# Minibinder variants against a PemK/MazF family toxin

The target is a type II toxin-antitoxin system PemK/MazF family toxin from Alphaproteobacteria.

Target sequence: MPTSEPAIRQWDVVVLPFPYADRLAEKRRPAVVVSKADLAHDHGIVWVAMITSTMNAGWSCDIPLADGPETGLTAPSVIRPWKLATVDVGRIVRIAGRIRRDEAAKLSEALASVI

Starting binder: MPDLLDELYEEFRRELRRFLEEDPEAGAWAEDASDAFSRDGDVIFIDLAAVKKVKSRRVREFLLSYFFRYVFPRILQ

Predicted starting complex, target first:
């Protein structure tokens, strides 16, 4: 309804609930939109790569996110390209920010290397 | 009427079953394939670390081909 609501775009940092380890609770987690904007616009779904704290980092594919306000994240974080999810756009609580261009390039490369 | 996420997940399940039936050795890895592609409510998870643990190269290639050939680019068009 609101015409001022921003469209979800590739490389947005979004916040959404995900099932936790015991599956009886969900926690709001950040993730990076990796799908093109047309998927959200035309079909109402997005593909995201999970973001976790640097305290959980250690996977060789993890991509550190730069400190600063651009992502909207309050803690040091990494993108985990090998942890993907497909969700309805209605699950997104908010758009927190965007990743940097160099981070997006690394993420694209990491996803391509799995293929 | 099922939504798009339901259709994607059920299509994956059908194609995986068809693939496993055509390759009797691939059936031994069916549980590993299910761990790589799972659903919880309205979230479909793809765990590429689980794909890397699948010992059968043919099953790994099927999973990667399905996700990146049929789900990501062809649905995005």
């Amino acid at each position: 309804m609101p015409t001022s609501e921003p469209a979800i775009r590739q490389w947005d940092v979004v916040v959404l609930p995900f099932p936790y380890a015991d599956r009886l609770a969900e926690k709001r987690r950040p993730a990076v939109v990796v799908s093109k904007a047309d998927l959200a616009h035309d079909h109402g779904i997005v593909w995201v790569a999970m973001i976790t704290s640097t305290m959980n980092a250690g996977w060789s594919c993890d991509i550190p996110l730069a400190d600063g306000p651009e992502t909207g994240l309050t803690a040091p974080s990494v993108i985990r390209p090998w942890k993907l999810a497909t969700v309805d756009v209605g699950r997104i609580v908010r758009i927190a920010g965007r990743i940097r261009r160099d981070e997006a390039a690394k993420l694209s490369e990491a996803l391509a290397s799995v293929i | 009427m099922p939504d798009l996420l339901d259709e994607l997940y059920e299509e994956f399940r059908r194609e995986l079953r068809r693939f496993l039936e055509e390759d009797p050795e691939a059936g031994a890895w069916a549980e590993d394939a299910s761990d790589a592609f799972s659903r919880d409510g309205d979230v479909i998870f793809i765990d590429l670390a689980a794909v890397k643990k699948v010992k059968s190269r043919r099953v790994r290639e099927f999973l990667l081909s399905y996700f990146f050939r049929y789900v990501f680019p062809r649905i995005l068009q």

All structures and outcomes described here are computer predictions, and none is an experimental measurement.

## The binder's second strand

The first variant swaps I to V at position 44, where the binder's backbone forms a hydrogen bond with that of target T86. It ranks lower than the starting design, which remains the parent. No reliable binding pose emerges. Valine can form the same backbone bond, so that contact does not explain the loss; the larger isoleucine may help hold the strand in place.

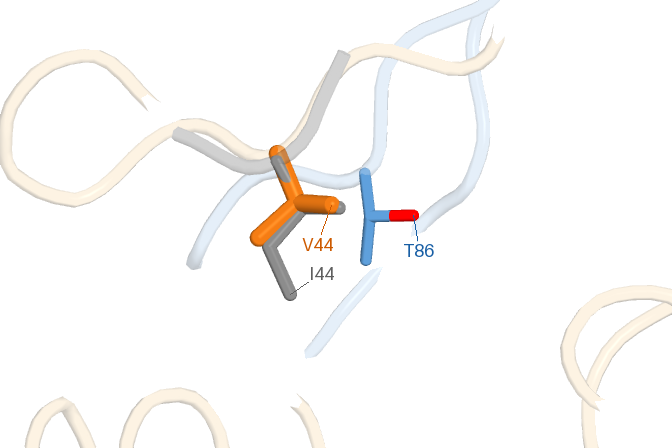
The I to V swap at position 44 is shown beside target T86, with the old side chain in gray, the new one in orange and the target in blue. Here and below, any dashes link polar atoms that lie close in one sampled model; the text counts only contacts that most of the models share.

The next swap is V to S at position 43, whose valine rests against target F18, V87 and R91. The variant comes out far behind in the prediction, and its placement on the target is uncertain. Serine is small, polar and less suited to strands than valine, so it probably cannot fill this largely nonpolar site.

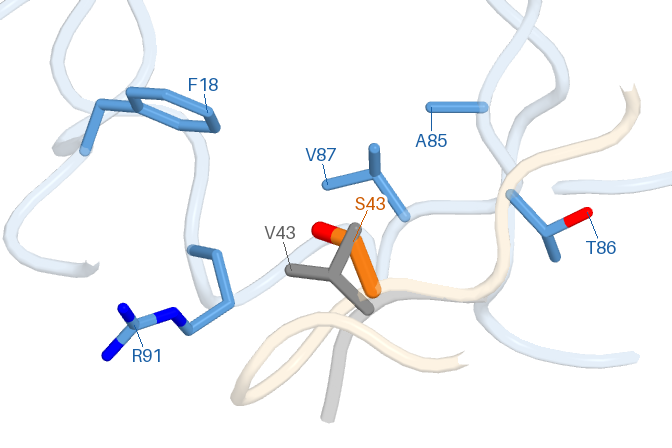
The V to S swap at position 43 is shown with target F18, A85, T86, V87 and R91.

Binder F45 lies against target F18, P19 and A85. Swapping F to H at this position is predicted to be deleterious, and again no dependable pose is found. Histidine keeps a flat ring, but its nitrogens need hydrogen-bond partners that these nonpolar side chains are unlikely to supply.

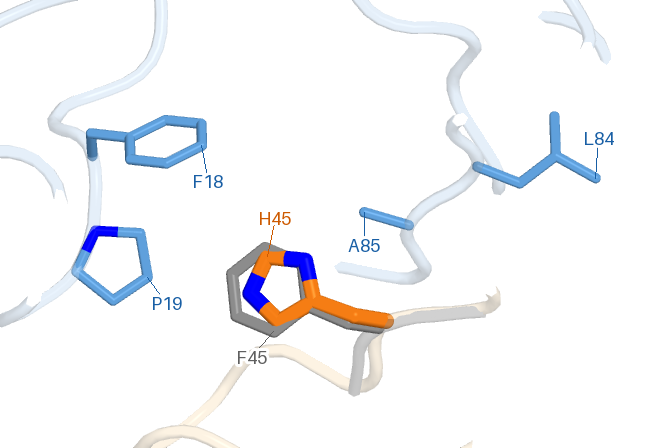
The F to H swap at position 45 is shown with target F18, P19, L84 and A85.

A second swap at position 44, I to A, replaces the residue whose backbone pairs with target T86. The modelled interaction gets much weaker, leaving no trustworthy pose to inspect. Alanine removes more of the side chain than valine does and costs more, which suggests that bulk here supports either the binder's fold or its seating on the target.

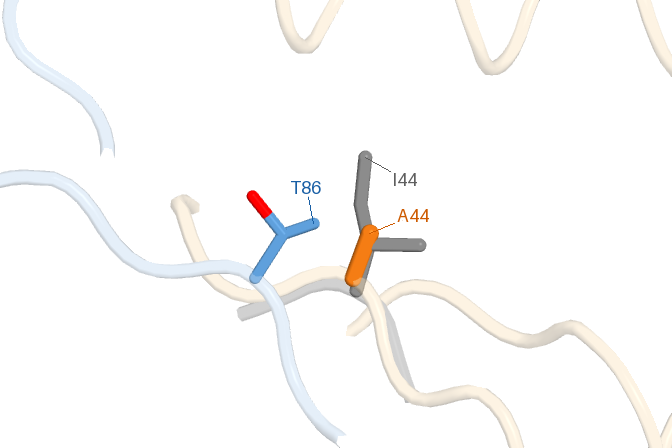
The I to A swap at position 44 is shown beside target T86.

## The first and fourth helices

In the binder's fourth helix, F to R at position 68 replaces a ring that contacts target I115. This variant ranks higher and becomes the parent. The arginine still lies against I115 and adds a hydrogen bond to its backbone, although binder L5 loses contact with target V87. The gain likely reflects arginine's two parts: a hydrocarbon stem that preserves packing and a charged tip that donates hydrogen bonds.

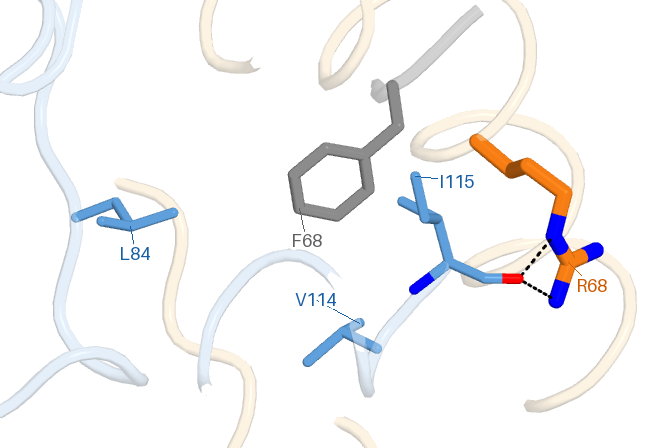
The F to R swap at position 68 is shown with target L84, V114 and I115.

The following variant swaps L to P at position 5 in the first helix, where the parent's leucine touches target I45 and T86. It comes out behind in the prediction. Proline retains only I45, and binder V43 pulls away from target V87 and R91. Hydrogen bonds appear elsewhere, including from binder I75 and L76 to target Q10 and K36, respectively, but do not compensate. Proline's short reach and rigid backbone may unsettle both the helix and the nearby strand contacts.

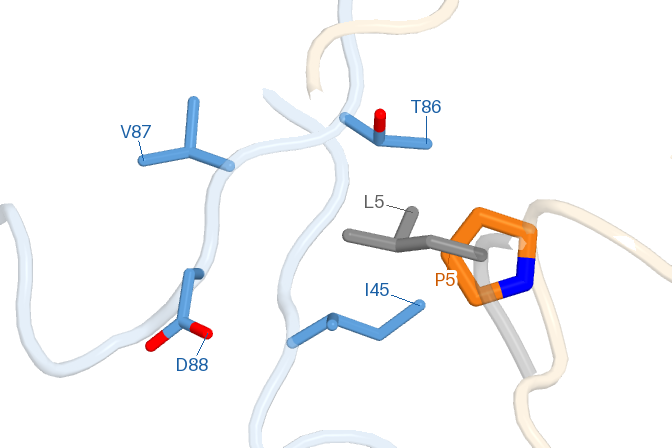
The L to P swap at position 5 is shown with target I45, T86, V87 and D88.

The neighboring binder residue, L4, sits against target H43 and I45. Swapping L to R at position 4 is predicted to be neutral, and the parent is kept. Arginine only brushes target D42, H43 and I45. Elsewhere, binder R74 gains a backbone hydrogen bond with target K36, binder L5 and F45 reach target V87 and K83, and binder A49 leaves target W59. These gains and losses may roughly cancel.

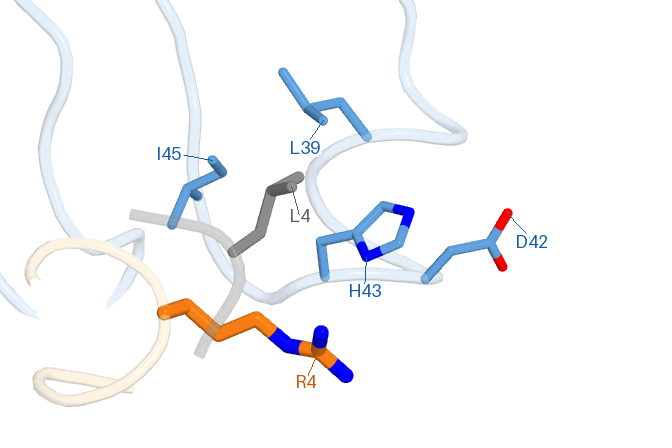
The L to R swap at position 4 is shown with target L39, D42, H43 and I45.

## Target surfaces around F18, W47 and K36

Back on the second strand, V to I at position 43 alters the side chain that meets target F18, V87 and R91. The ranking is essentially unchanged, so valine stays. Isoleucine preserves those contacts and also reaches target P19. Together with the serine result, this suggests that the site needs a branched nonpolar residue but gains little from an extra carbon.

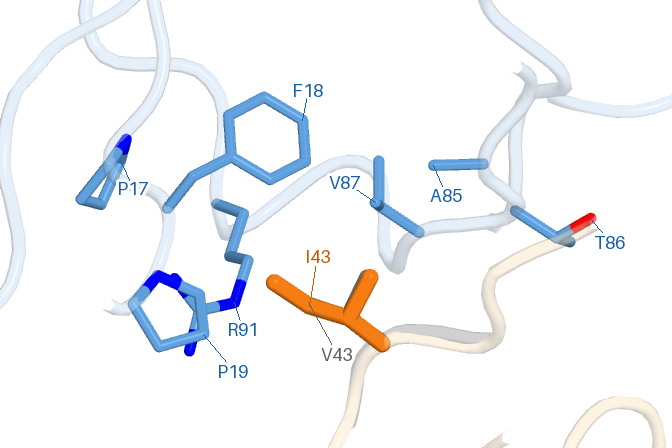
The V to I swap at position 43 is shown with target P17, F18, P19, A85, T86, V87 and R91.

The same swap, V to I, is made at position 71 in the fourth helix, where valine leans on target W47. The variant comes out level with the parent and is not carried forward. Isoleucine also contacts W47, and binder R74 settles against target L39. Either side chain appears to cover the tryptophan adequately.

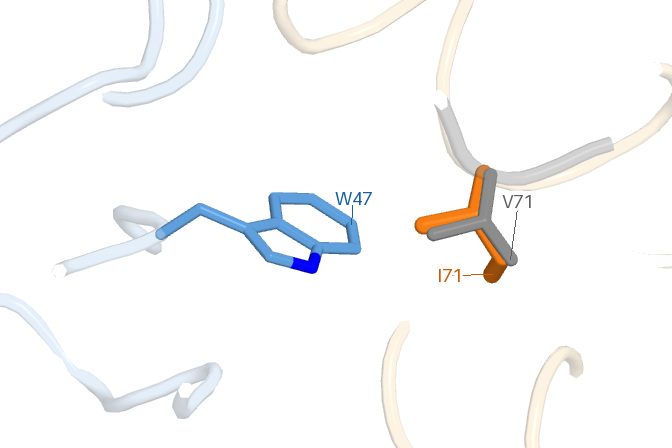
The V to I swap at position 71 is shown beside target W47.

Binder R74 makes only glancing contact with target L39 in the parent. With R to H at position 74, the modelled interaction gets stronger, and this variant becomes the parent. Histidine packs against L39, and its backbone forms a hydrogen bond with that of target K36. Binder L5, I44 and F72 also gain contacts with target V87, T86 and L111, respectively. A compact ring probably fits against the leucine better than a long, charged chain does, letting the helix end sit closer.

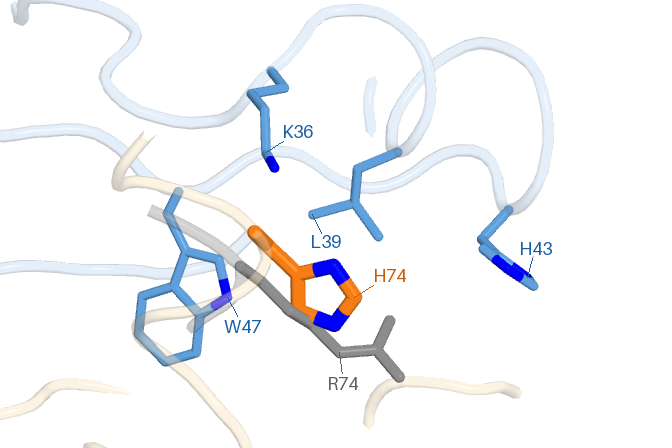
The R to H swap at position 74 is shown with target K36, L39, H43 and W47.

Next comes I to K at position 75, where isoleucine nestles against target V34 and W47 and forms a hydrogen bond involving the backbone with target Q10. The variant ranks far lower. Lysine merely grazes target K36, binder P73 and H74 lose their hydrogen bonds to that residue, and binder F72 separates from target L111. The isoleucine likely anchors this end of the helix in a nonpolar site that cannot accommodate a charge.

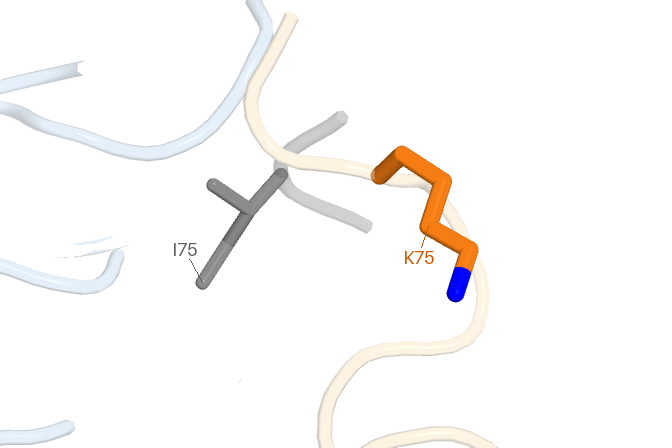
The I to K swap at position 75 is shown with the old binder overlaid on the new pose, and no target residue is near enough to be drawn.

## The third helix and the flanking contacts

In the third helix, binder L48 contacts target W82 and V114 and shares a backbone hydrogen bond with W82. Swapping L to Q at position 48 is predicted to be strongly deleterious. Glutamine keeps both interactions with W82 but loses V114. Binder R68 also gives up its hydrogen bond to target I115, and binder D40 and F72 leave target P19 and L111, though binder L76 picks up L111. A polar amide is probably a poor bridge between W82 and V114, and the backbone bond alone appears insufficient.

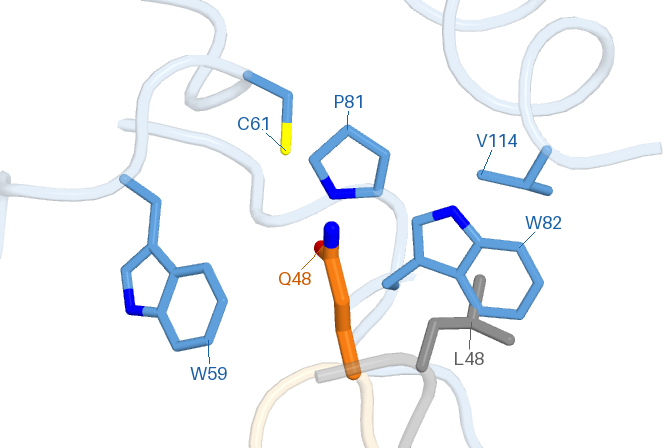
The L to Q swap at position 48 is shown with target W59, C61, P81, W82 and V114.

Another variant swaps L to Y at position 4, replacing the leucine that lies on target H43 and I45. It comes out ahead in the prediction and takes over as the parent. Tyrosine touches the same residues, so no new partner accounts for the gain. Its broad ring may cover them more fully than leucine or the loosely placed arginine does.

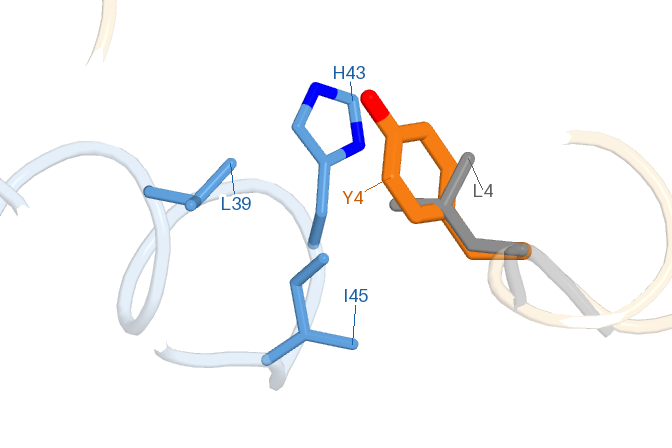
The L to Y swap at position 4 is shown with target L39, H43 and I45.

In the fourth helix, L to Q at position 64 changes a residue that only skims target V114. The modelled interaction gets weaker. Glutamine has no consistent target contact, and the salt bridge between binder D40 and target R23 disappears. So marginal a direct contact hardly explains the loss; the leucine may instead support the binder's own packing.

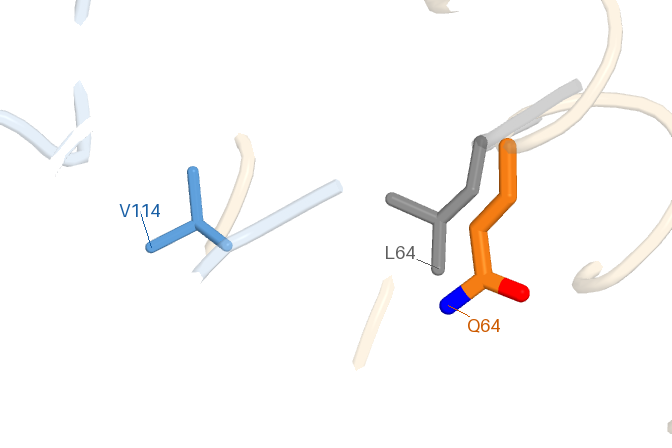
The L to Q swap at position 64 is shown beside target V114.

Binder D47, at the end of the second strand, forms a salt bridge with target K83 in the starting design but just brushes target W82 in the parent. The variant with D to V at position 47 ranks much lower. Valine makes no lasting target contact, and the binder shifts: its H74 meets target W47, while its Y4 leaves target I45 and its L5 leaves target V87 and D88. The aspartate's direct contact is too slight to explain this. Aspartate often caps the start of a helix, and it may do so here for the third helix, a role valine cannot play.

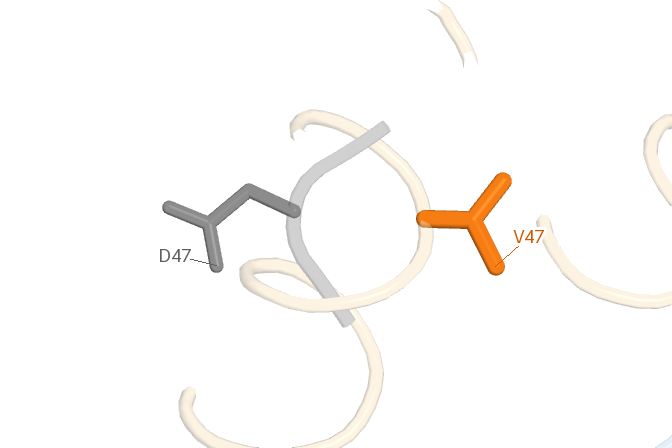
The D to V swap at position 47 is shown with the old binder overlaid on the new pose, and no target residue lies within drawing range.

Swapping L to M at position 5 replaces a side chain that now spans target I45, T86, V87 and D88. The change is predicted to be neutral, and leucine is retained. Methionine keeps all of these partners except D88. Binder Y4 gains a hydrogen bond to target W47 and binder L8 packs against it, while the salt bridge from binder D40 to target R23 is lost. Unlike proline, methionine seems to offer enough nonpolar reach to stand in for leucine.

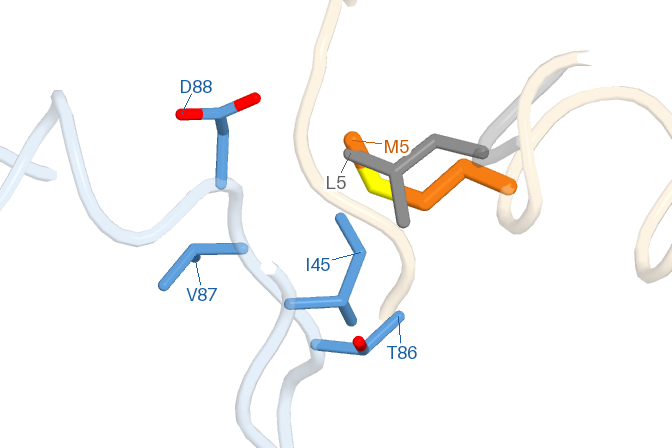
The L to M swap at position 5 is shown with target I45, T86, V87 and D88.

## What the predictions favor

The best design carries F to R at position 68, R to H at position 74 and L to Y at position 4. It ranks far higher than the starting design, and its interface is predicted with confidence.

Final binder: MPDYLDELYEEFRRELRRFLEEDPEAGAWAEDASDAFSRDGDVIFIDLAAVKKVKSRRVREFLLSYFRRYVFPHILQ

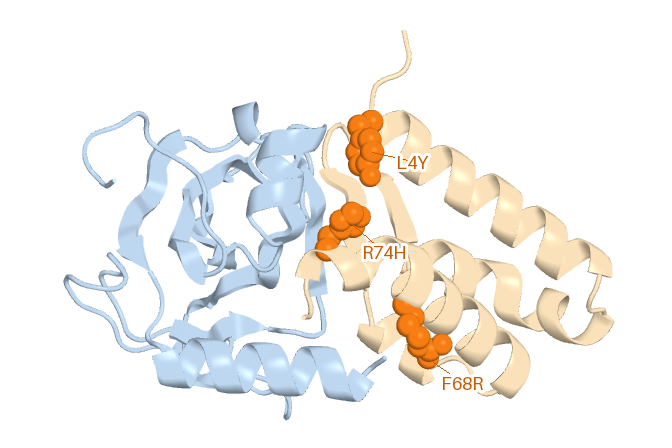
The whole final complex is shown with the target in pale blue, the binder in pale orange and the side chains that differ from the start as orange spheres.

The predictions favor a binder strand that pairs with the target backbone at L84 and T86, with valine or isoleucine at binder position 43, isoleucine at 44 and phenylalanine at 45. Around it, they favor nonpolar anchors: binder L48 against target W82 and V114, binder I75 against target V34 and W47, valine or isoleucine at 71, and leucine or methionine at 5.

The predicted gains lie in the flanking helices, with rings at binder positions 4 and 74 covering target H43, I45 and L39, and an arginine at 68 that both packs against and hydrogen-bonds to target I115. The predictions disfavor polar or charged residues at 43, 45, 48 and 75, smaller side chains at 44, and proline at 5. They also favor keeping binder D47 and L64, which have little contact with the target but may maintain the shape that the binder presents to it.